# Fitting a Minibinder to a Pentapeptide Repeat Protein

A surface built largely from loops confronts a binder with mixed chemistry, since charged side chains, hydrocarbon and exposed backbone lie close together. The site considered here, on a pentapeptide repeat-containing protein from Oscillatoriales, posed this problem to a 63-residue minibinder. Every structure and every effect on binding described below came from computation, not from experiment.

Target sequence: MADTTHLAILKQGVSVWNHWRKQNPEIQPDFKSADLRSAMLRLSSLKGLNLSQADLRQADLKGADLWEANLKGADLTDADLRGANLWGADLSQTQTFGANFQGTILTGACLLDWRIDSQTNFNHVLCRFIYCQANQQERFPLDPEVSFAPGDFVRWVQTI

Starting binder: QSEDEFPVSGKILKEWFGDEIDEEYLKLLVSTIKALRKKGYSDIQINVIILRLIKEYVEKKEQ

Computed backbone of the complex, before any changes:
Amino acid sequence: MADTTHLAILKQGVSVWNHWRKQNPEIQPDFKSADLRSAMLRLSSLKGLNLSQADLRQADLKGADLWEANLKGADLTDADLRGANLWGADLSQTQTFGANFQGTILTGACLLDWRIDSQTNFNHVLCRFIYCQANQQERFPLDPEVSFAPGDFVRWVQTI
Amino acid sequence: QSEDEFPVSGKILKEWFGDEIDEEYLKLLVSTIKALRKKGYSDIQINVIILRLIKEYVEKKEQ
Repeated sequence: MADTTHLAILKQGVSVWNHWRKQNPEIQPDFKSADLRSAMLRLSSLKGLNLSQADLRQADLKGADLWEANLKGADLTDADLRGANLWGADLSQTQTFGANFQGTILTGACLLDWRIDSQTNFNHVLCRFIYCQANQQERFPLDPEVSFAPGDFVRWVQTI
Repeated sequence: QSEDEFPVSGKILKEWFGDEIDEEYLKLLVSTIKALRKKGYSDIQINVIILRLIKEYVEKKEQ
């Protein structure tokens, strides 16, 4: 259950939210199952936050900082994630139909049971490796000294 | 290593954030990108730095 006080701050606007985060670094907001449909979250500070099962359909997340965020089971249908930083994020079981990941950093993300369709845009995703299981398990490519070659992430995502 | 990377550019930043930043600041960001590339930063590193700078710029305009 999302904290309604923190959700209200987020909905006041990204500049208000980002400032509040800087003033309250010890507080860890919880946005589990939050209704964030069409939310204007461009450049938002969401690092490490719980967004599991959040409804983010059509949200504007361009340039958002989602470093190690928990997005397990979230709905990102038609969300705009261009340039977002999803390094190490848990994207397991997310719905991504029609989402735009152009220029996103996906290195180290967990993609277990990731749901995509032909409209999901992965052009120019920055991804050196991913995890296929929770808790940074089952790295792919398997060899820790090896990264995806150009186009390998896109080819890999088409096999799942 | 760098071949997988998406180069951030003035055109891309204007397309994505042009209603958040003015042309003067965009020119500063382009100059910064060029300087970081000369120092050998990867496109991942540059993208993180530039987006952080844009976030700080937008936050200062919250007044």

Each step made one replacement in the running best, which was initially the starting binder.

## Helices 1 and 3

Step 1 made Trp16→Gln in binder helix 1, where the tryptophan lay against target Arg82, Gly83 and Gln102. Checked in silico, it looked like a severe downgrade. No reliable bound arrangement emerged, probably because a small amide could not cover the surface that the broad indole had occupied.

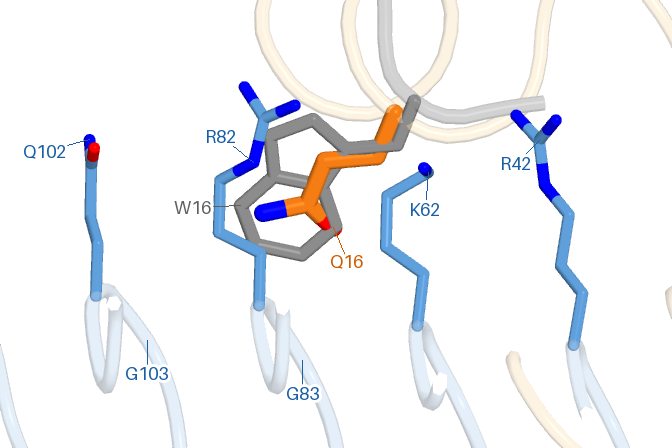
Trp16→Gln near target Arg82, Gly83 and Gln102, with the old side chain gray, the new one orange and target residues blue. Each close-up shows one of several predicted models, with close polar atoms joined by dashes; the text goes by what most predictions agree on, which may be fewer bonds.

Step 2 tried Lys55→Thr in helix 3, where the lysine rested on target Leu43 and hydrogen-bonded to Ser45. The computed verdict was neutral, and lysine stayed. Threonine only grazed target Asn18 and Leu43, suggesting that the lysine's contacts were dispensable.

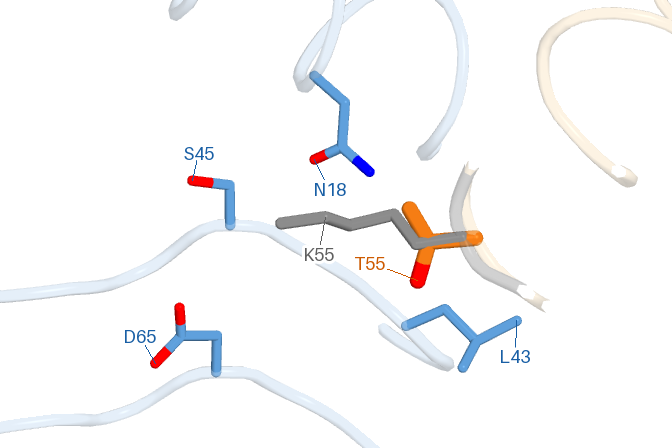
Lys55→Thr beside target Asn18, Leu43 and Ser45.

In step 3, Lys55→Leu altered the same partner of target Leu43 and Ser45. Once leucine was introduced, the binder was predicted to be weaker. It could not be placed with confidence; perhaps pure hydrocarbon suited this partly polar neighborhood poorly.

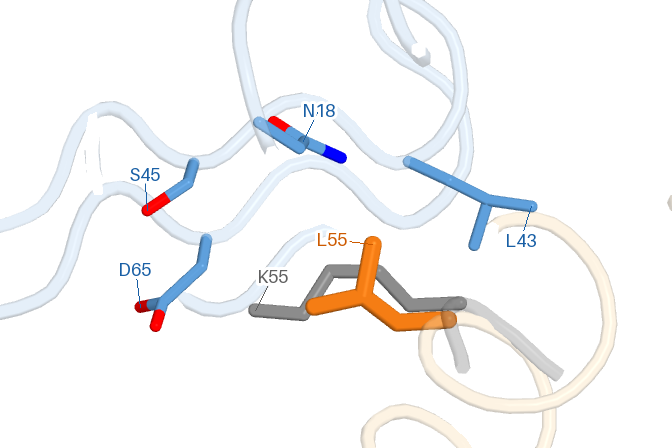
Lys55→Leu with target Leu43, Ser45 and Asp65.

Step 4, Glu59→Lys, reversed the charge of a helix 3 residue that hydrogen-bonded to target Asn18 and formed a salt bridge with Lys22. Afterward, the modelled binder held on more loosely than the running best. Its position was uncertain, but repulsion from target Lys22 was a plausible cause.

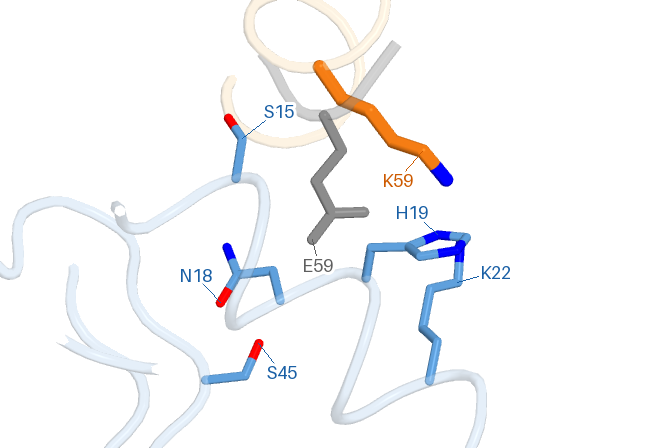
Glu59→Lys near target Asn18, His19 and Lys22.

## The amino-terminal loop and the helical faces

Step 5 introduced Glu5→Gln in the binder's amino-terminal loop, where the glutamate brushed target Leu126. Carrying it, the binder was essentially unchanged in predicted binding, and the replacement was set aside. Glutamine skimmed target His124, Leu126 and Pro150, while binder Asp4 lost its contact with Pro150.

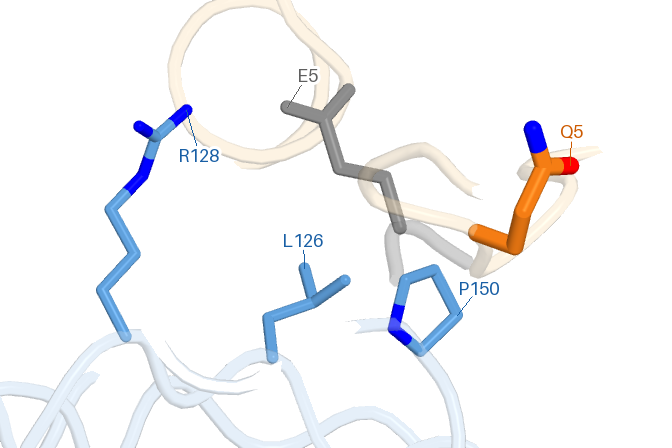
Glu5→Gln with target Leu126, Arg128 and Pro150.

Step 6 made Ile44→Leu in helix 3, where the isoleucine sat against target Trp87, Leu126 and Arg128. By calculation, this variant was probably a weaker binder than the running best. No dependable complex was obtained, so contacts could not explain why the two isomers differed.

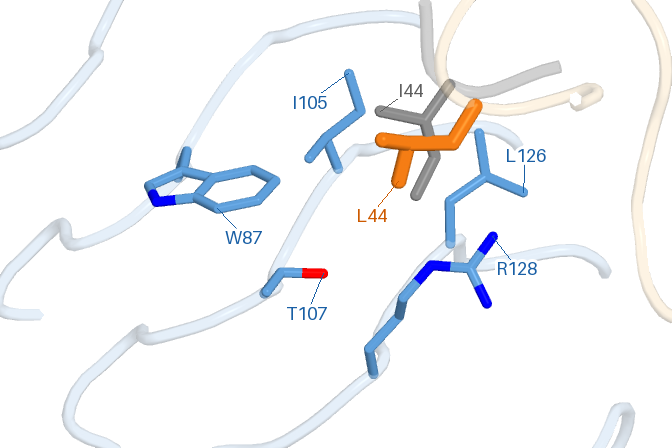
Ile44→Leu among target Trp87, Leu126 and Arg128.

In step 7, Phe17→Gln removed a helix 1 ring that touched target Arg42, Leu43, Lys62 and Gly63. In silico, this looked like a large downgrade. The variant had no well-defined placement. Arginine and lysine carry hydrocarbon stems beneath their charges, and these, with the leucine, presumably favored a nonpolar partner.

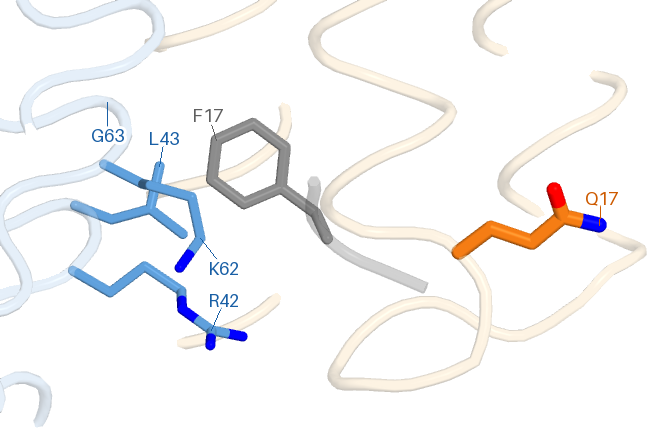
Phe17→Gln, with the variant laid onto the earlier design's pose, near target Arg42, Leu43, Lys62 and Gly63.

Step 8, Lys55→Trp, returned to the binder lysine that met target Leu43 and Ser45. The predicted verdict on binding was unfavorable, and the bound geometry was unresolved. Taken with threonine and leucine, tryptophan suggested that this position tolerated polar side chains better than bulky hydrophobic ones.

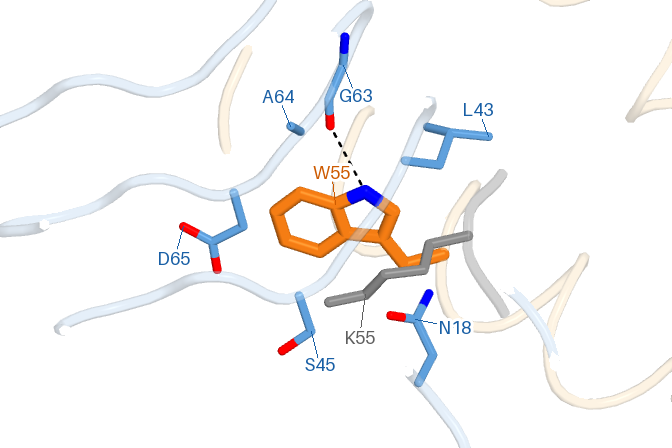
Lys55→Trp beside target Leu43, Ser45 and Asp65.

Step 9 tried Phe17→Ile at the ring's seat on target Arg42, Leu43, Lys62 and Gly63. With isoleucine introduced, the binder became weaker in the calculation, though less so than with glutamine. No trustworthy pose resulted. Hydrophobicity apparently supplied only part of what the flat ring offered.

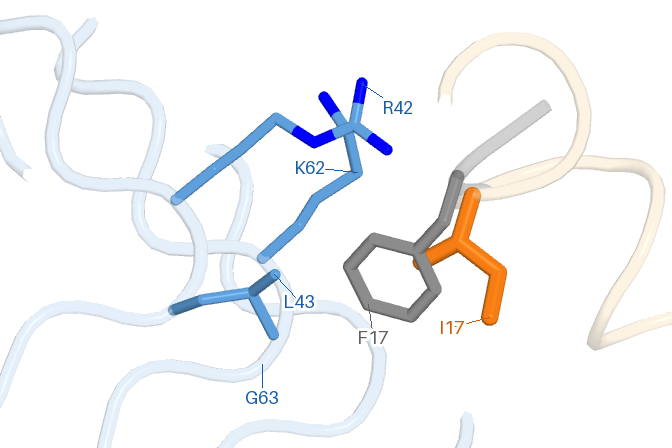
Phe17→Ile with target Arg42, Leu43, Lys62 and Gly63.

Step 10, Glu3→Thr, changed a binder loop residue with no persistent target contact. The variant was expected to hold on about as tightly as the running best and was not kept. Threonine found no steady partner either, and binder Asp4 left target Pro150 at no evident cost.

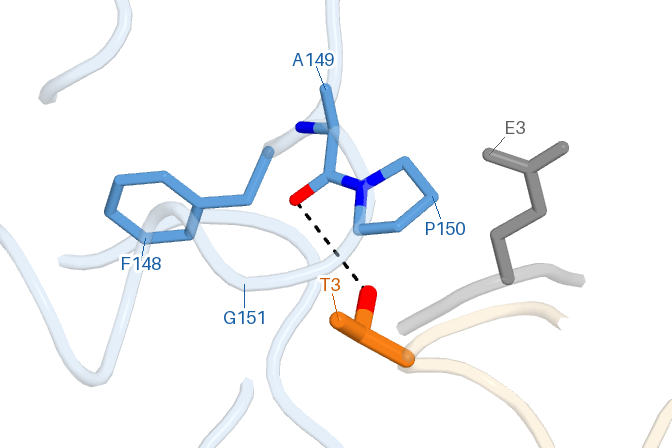
Glu3→Thr, with the old binder laid onto the new pose, near target Phe148, Ala149, Pro150 and Gly151.

In step 11, Phe17→Asp put a carboxylate where the ring had met target Arg42, Leu43, Lys62 and Gly63. The binder was greatly impaired in predicted binding and could not be reliably positioned. The nearby positive charges seemingly could not compensate for lost aromatic packing.

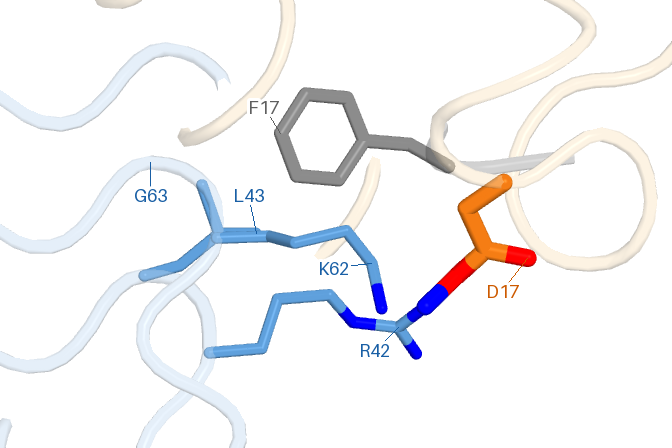
Phe17→Asp among target Arg42, Leu43, Lys62 and Gly63.

Step 12 made Phe6→Thr in the binder loop, where the phenylalanine leaned on target Leu126. As modelled, the variant was probably no different a binder from the running best, which stayed in place. Threonine made no lasting contact and binder Asp4 left target Pro150, but binder Pro7 settled onto target Gly103 and Leu126, possibly offsetting the losses.

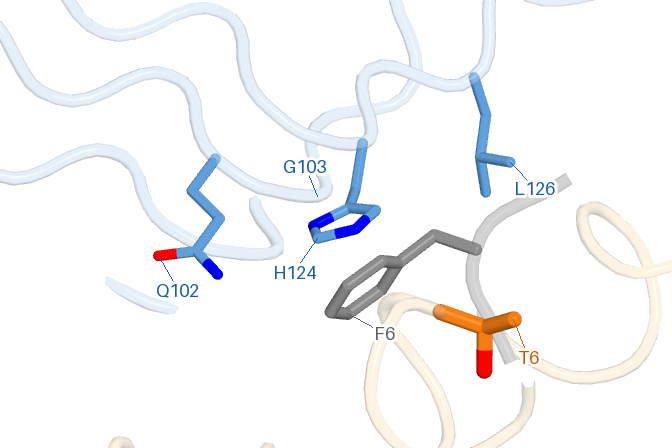
Phe6→Thr near target Gly103, His124 and Leu126.

## Along helix 3

Step 13 tried Glu62→Tyr, where the binder's glutamate touched target Ser15. Checked computationally, it looked like a wash and was not adopted. Tyrosine rested on the same serine, apparently an even trade, while binder Asp4 again parted from target Pro150.

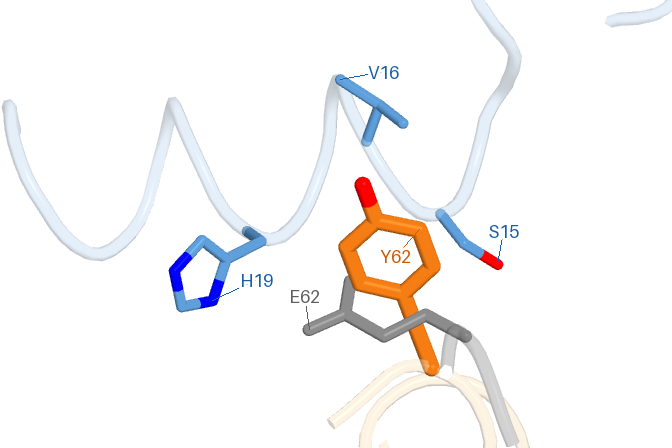
Glu62→Tyr beside target Ser15, Val16 and His19.

Step 14, Ile44→Glu, placed a charge where the binder's isoleucine had met target Trp87, Leu126 and Arg128. The computed verdict was favorable, and this variant became the running best. Glutamate lay against target Ile105, hydrogen-bonded to Thr107 and formed a salt bridge with Arg128. Elsewhere, binder Pro7 gained contact with target Leu126 and binder Asp4 lost target Pro150. The benefit probably came from engaging polar groups with which neither isoleucine nor leucine could pair.

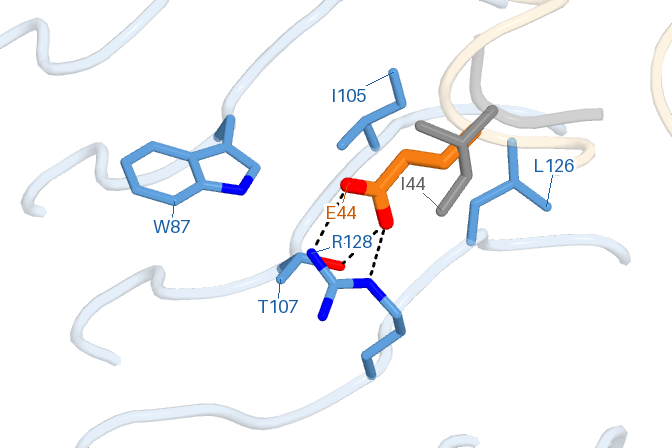
Ile44→Glu with target Ile105, Thr107 and Arg128.

Step 15 added Val48→Ile to the Glu44 design, whose valine only just reached target Asn85 and Ile105. Once it was introduced, the binder was predicted to be neither tighter nor weaker, so valine remained. Isoleucine made fuller contact with target Ile105, but the added packing seemed too small to matter.

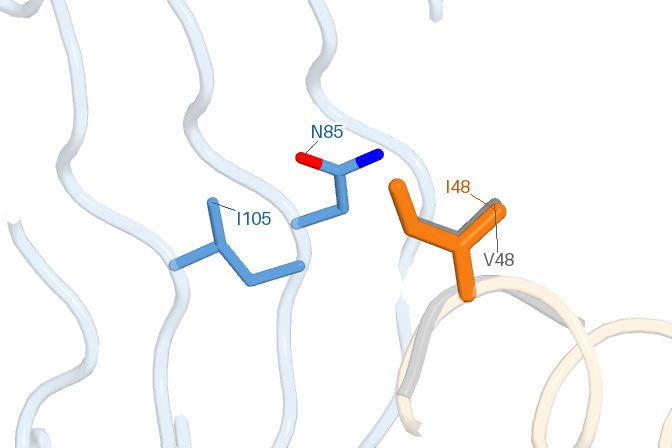
Val48→Ile near target Asn85 and Ile105.

Step 16, Glu59→Tyr, revisited the binder glutamate paired with target Asn18 and Lys22. Afterward, the modelled binder held on about as tightly as the running best, and glutamate was retained. Tyrosine instead packed against target His19 and hydrogen-bonded to it, which may have made up for the missing salt bridge.

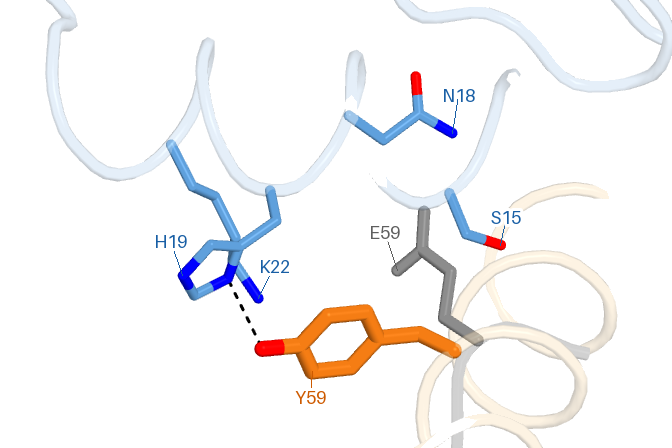
Glu59→Tyr beside target Asn18, His19 and Lys22.

## Facing the target's loops

Step 17 made Ile12→Arg in helix 1, where the isoleucine had no consistent contact with the target. Carrying it, the binder was greatly improved in predicted binding, and Arg12 joined Glu44 in the running best. Arginine lay against target Gln102 and His124. Binder Trp16 gained a hydrogen bond to target Gln102 and contact with Gly103, and binder Pro7 reached target His124. The longer side chain likely spanned a gap and helped seat its neighbors.

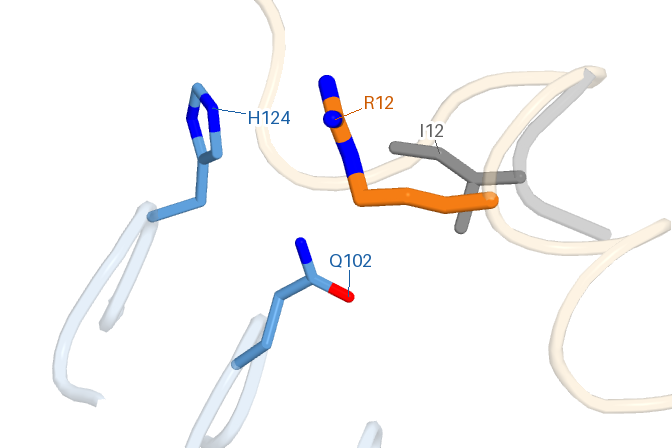
Ile12→Arg with target Gln102 and His124.

Step 18 tried Asp4→Glu in the binder loop, where the aspartate now made a backbone hydrogen bond with target His124. By calculation, the variant probably bound no differently from the running best, and it was not kept. The bond persisted, as seemed reasonable for an interaction involving the main chain.

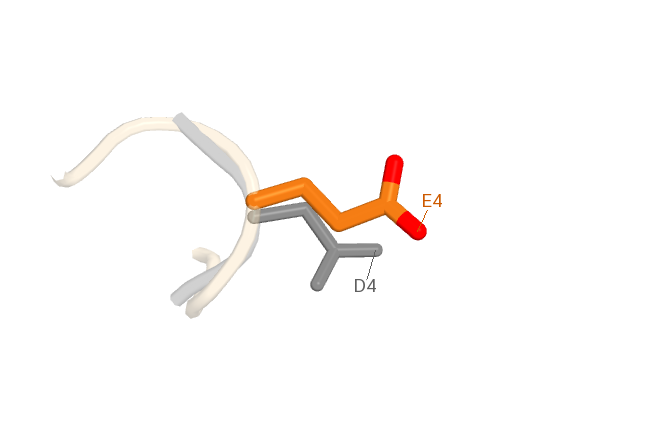
Asp4→Glu, with no target residue close enough to be drawn.

Step 19 made Leu51→Met in helix 3, where the leucine rested on target Gly63. In silico, it looked like an upgrade, and it was carried forward. Methionine touched both target Gly63 and Leu43. Binder Asn47 gained a hydrogen bond to the backbone of target Gly83 while leaving Leu126, and binder Val58 lost contact with target Leu43. A flexible, unbranched side chain may have fitted these loops more closely.

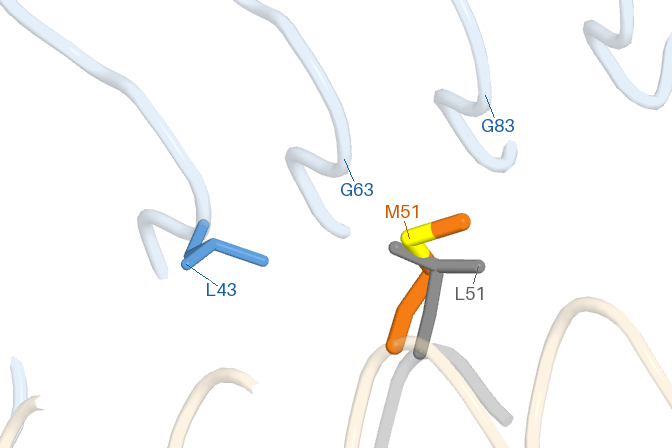
Leu51→Met among target Leu43, Gly63 and Gly83.

## The assembled interface

The best design overall carried Ile12→Arg + Ile44→Glu + Leu51→Met. It was predicted to bind far better than the starting binder, and its interface was modelled with confidence.

Final binder: QSEDEFPVSGKRLKEWFGDEIDEEYLKLLVSTIKALRKKGYSDEQINVIIMRLIKEYVEKKEQ

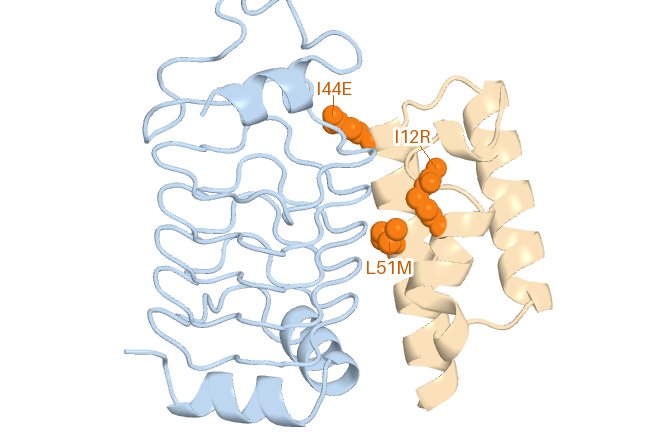
The whole final complex, with the target pale blue, the binder pale orange and side chains that differ from the start as orange spheres.

On binder helix 1, the predictions favored two aromatic residues: Trp16 over target Arg82, Gly83 and Gln102, and Phe17 against target Leu43 and Lys62. They also favored arginine at position 12, long enough to reach target Gln102 and His124. Binder Asp19 and Glu20 formed salt bridges with target Arg42, although their importance was not tested.

On helix 3, the predictions favored glutamate at position 44 to pair with target Thr107 and Arg128, and methionine at 51 to cover target Leu43 and Gly63. Binder position 55 accepted lysine or threonine, and 59 accepted glutamate or tyrosine. The replacements tried at binder positions 3 to 6, 48 and 62 made little difference.

The choices to avoid, by these predictions, were above all glutamine at binder position 16 and glutamine or aspartate at 17. Isoleucine at 17, leucine at 44, bulky hydrophobic side chains at 55 and a positive charge at 59 were also disfavored.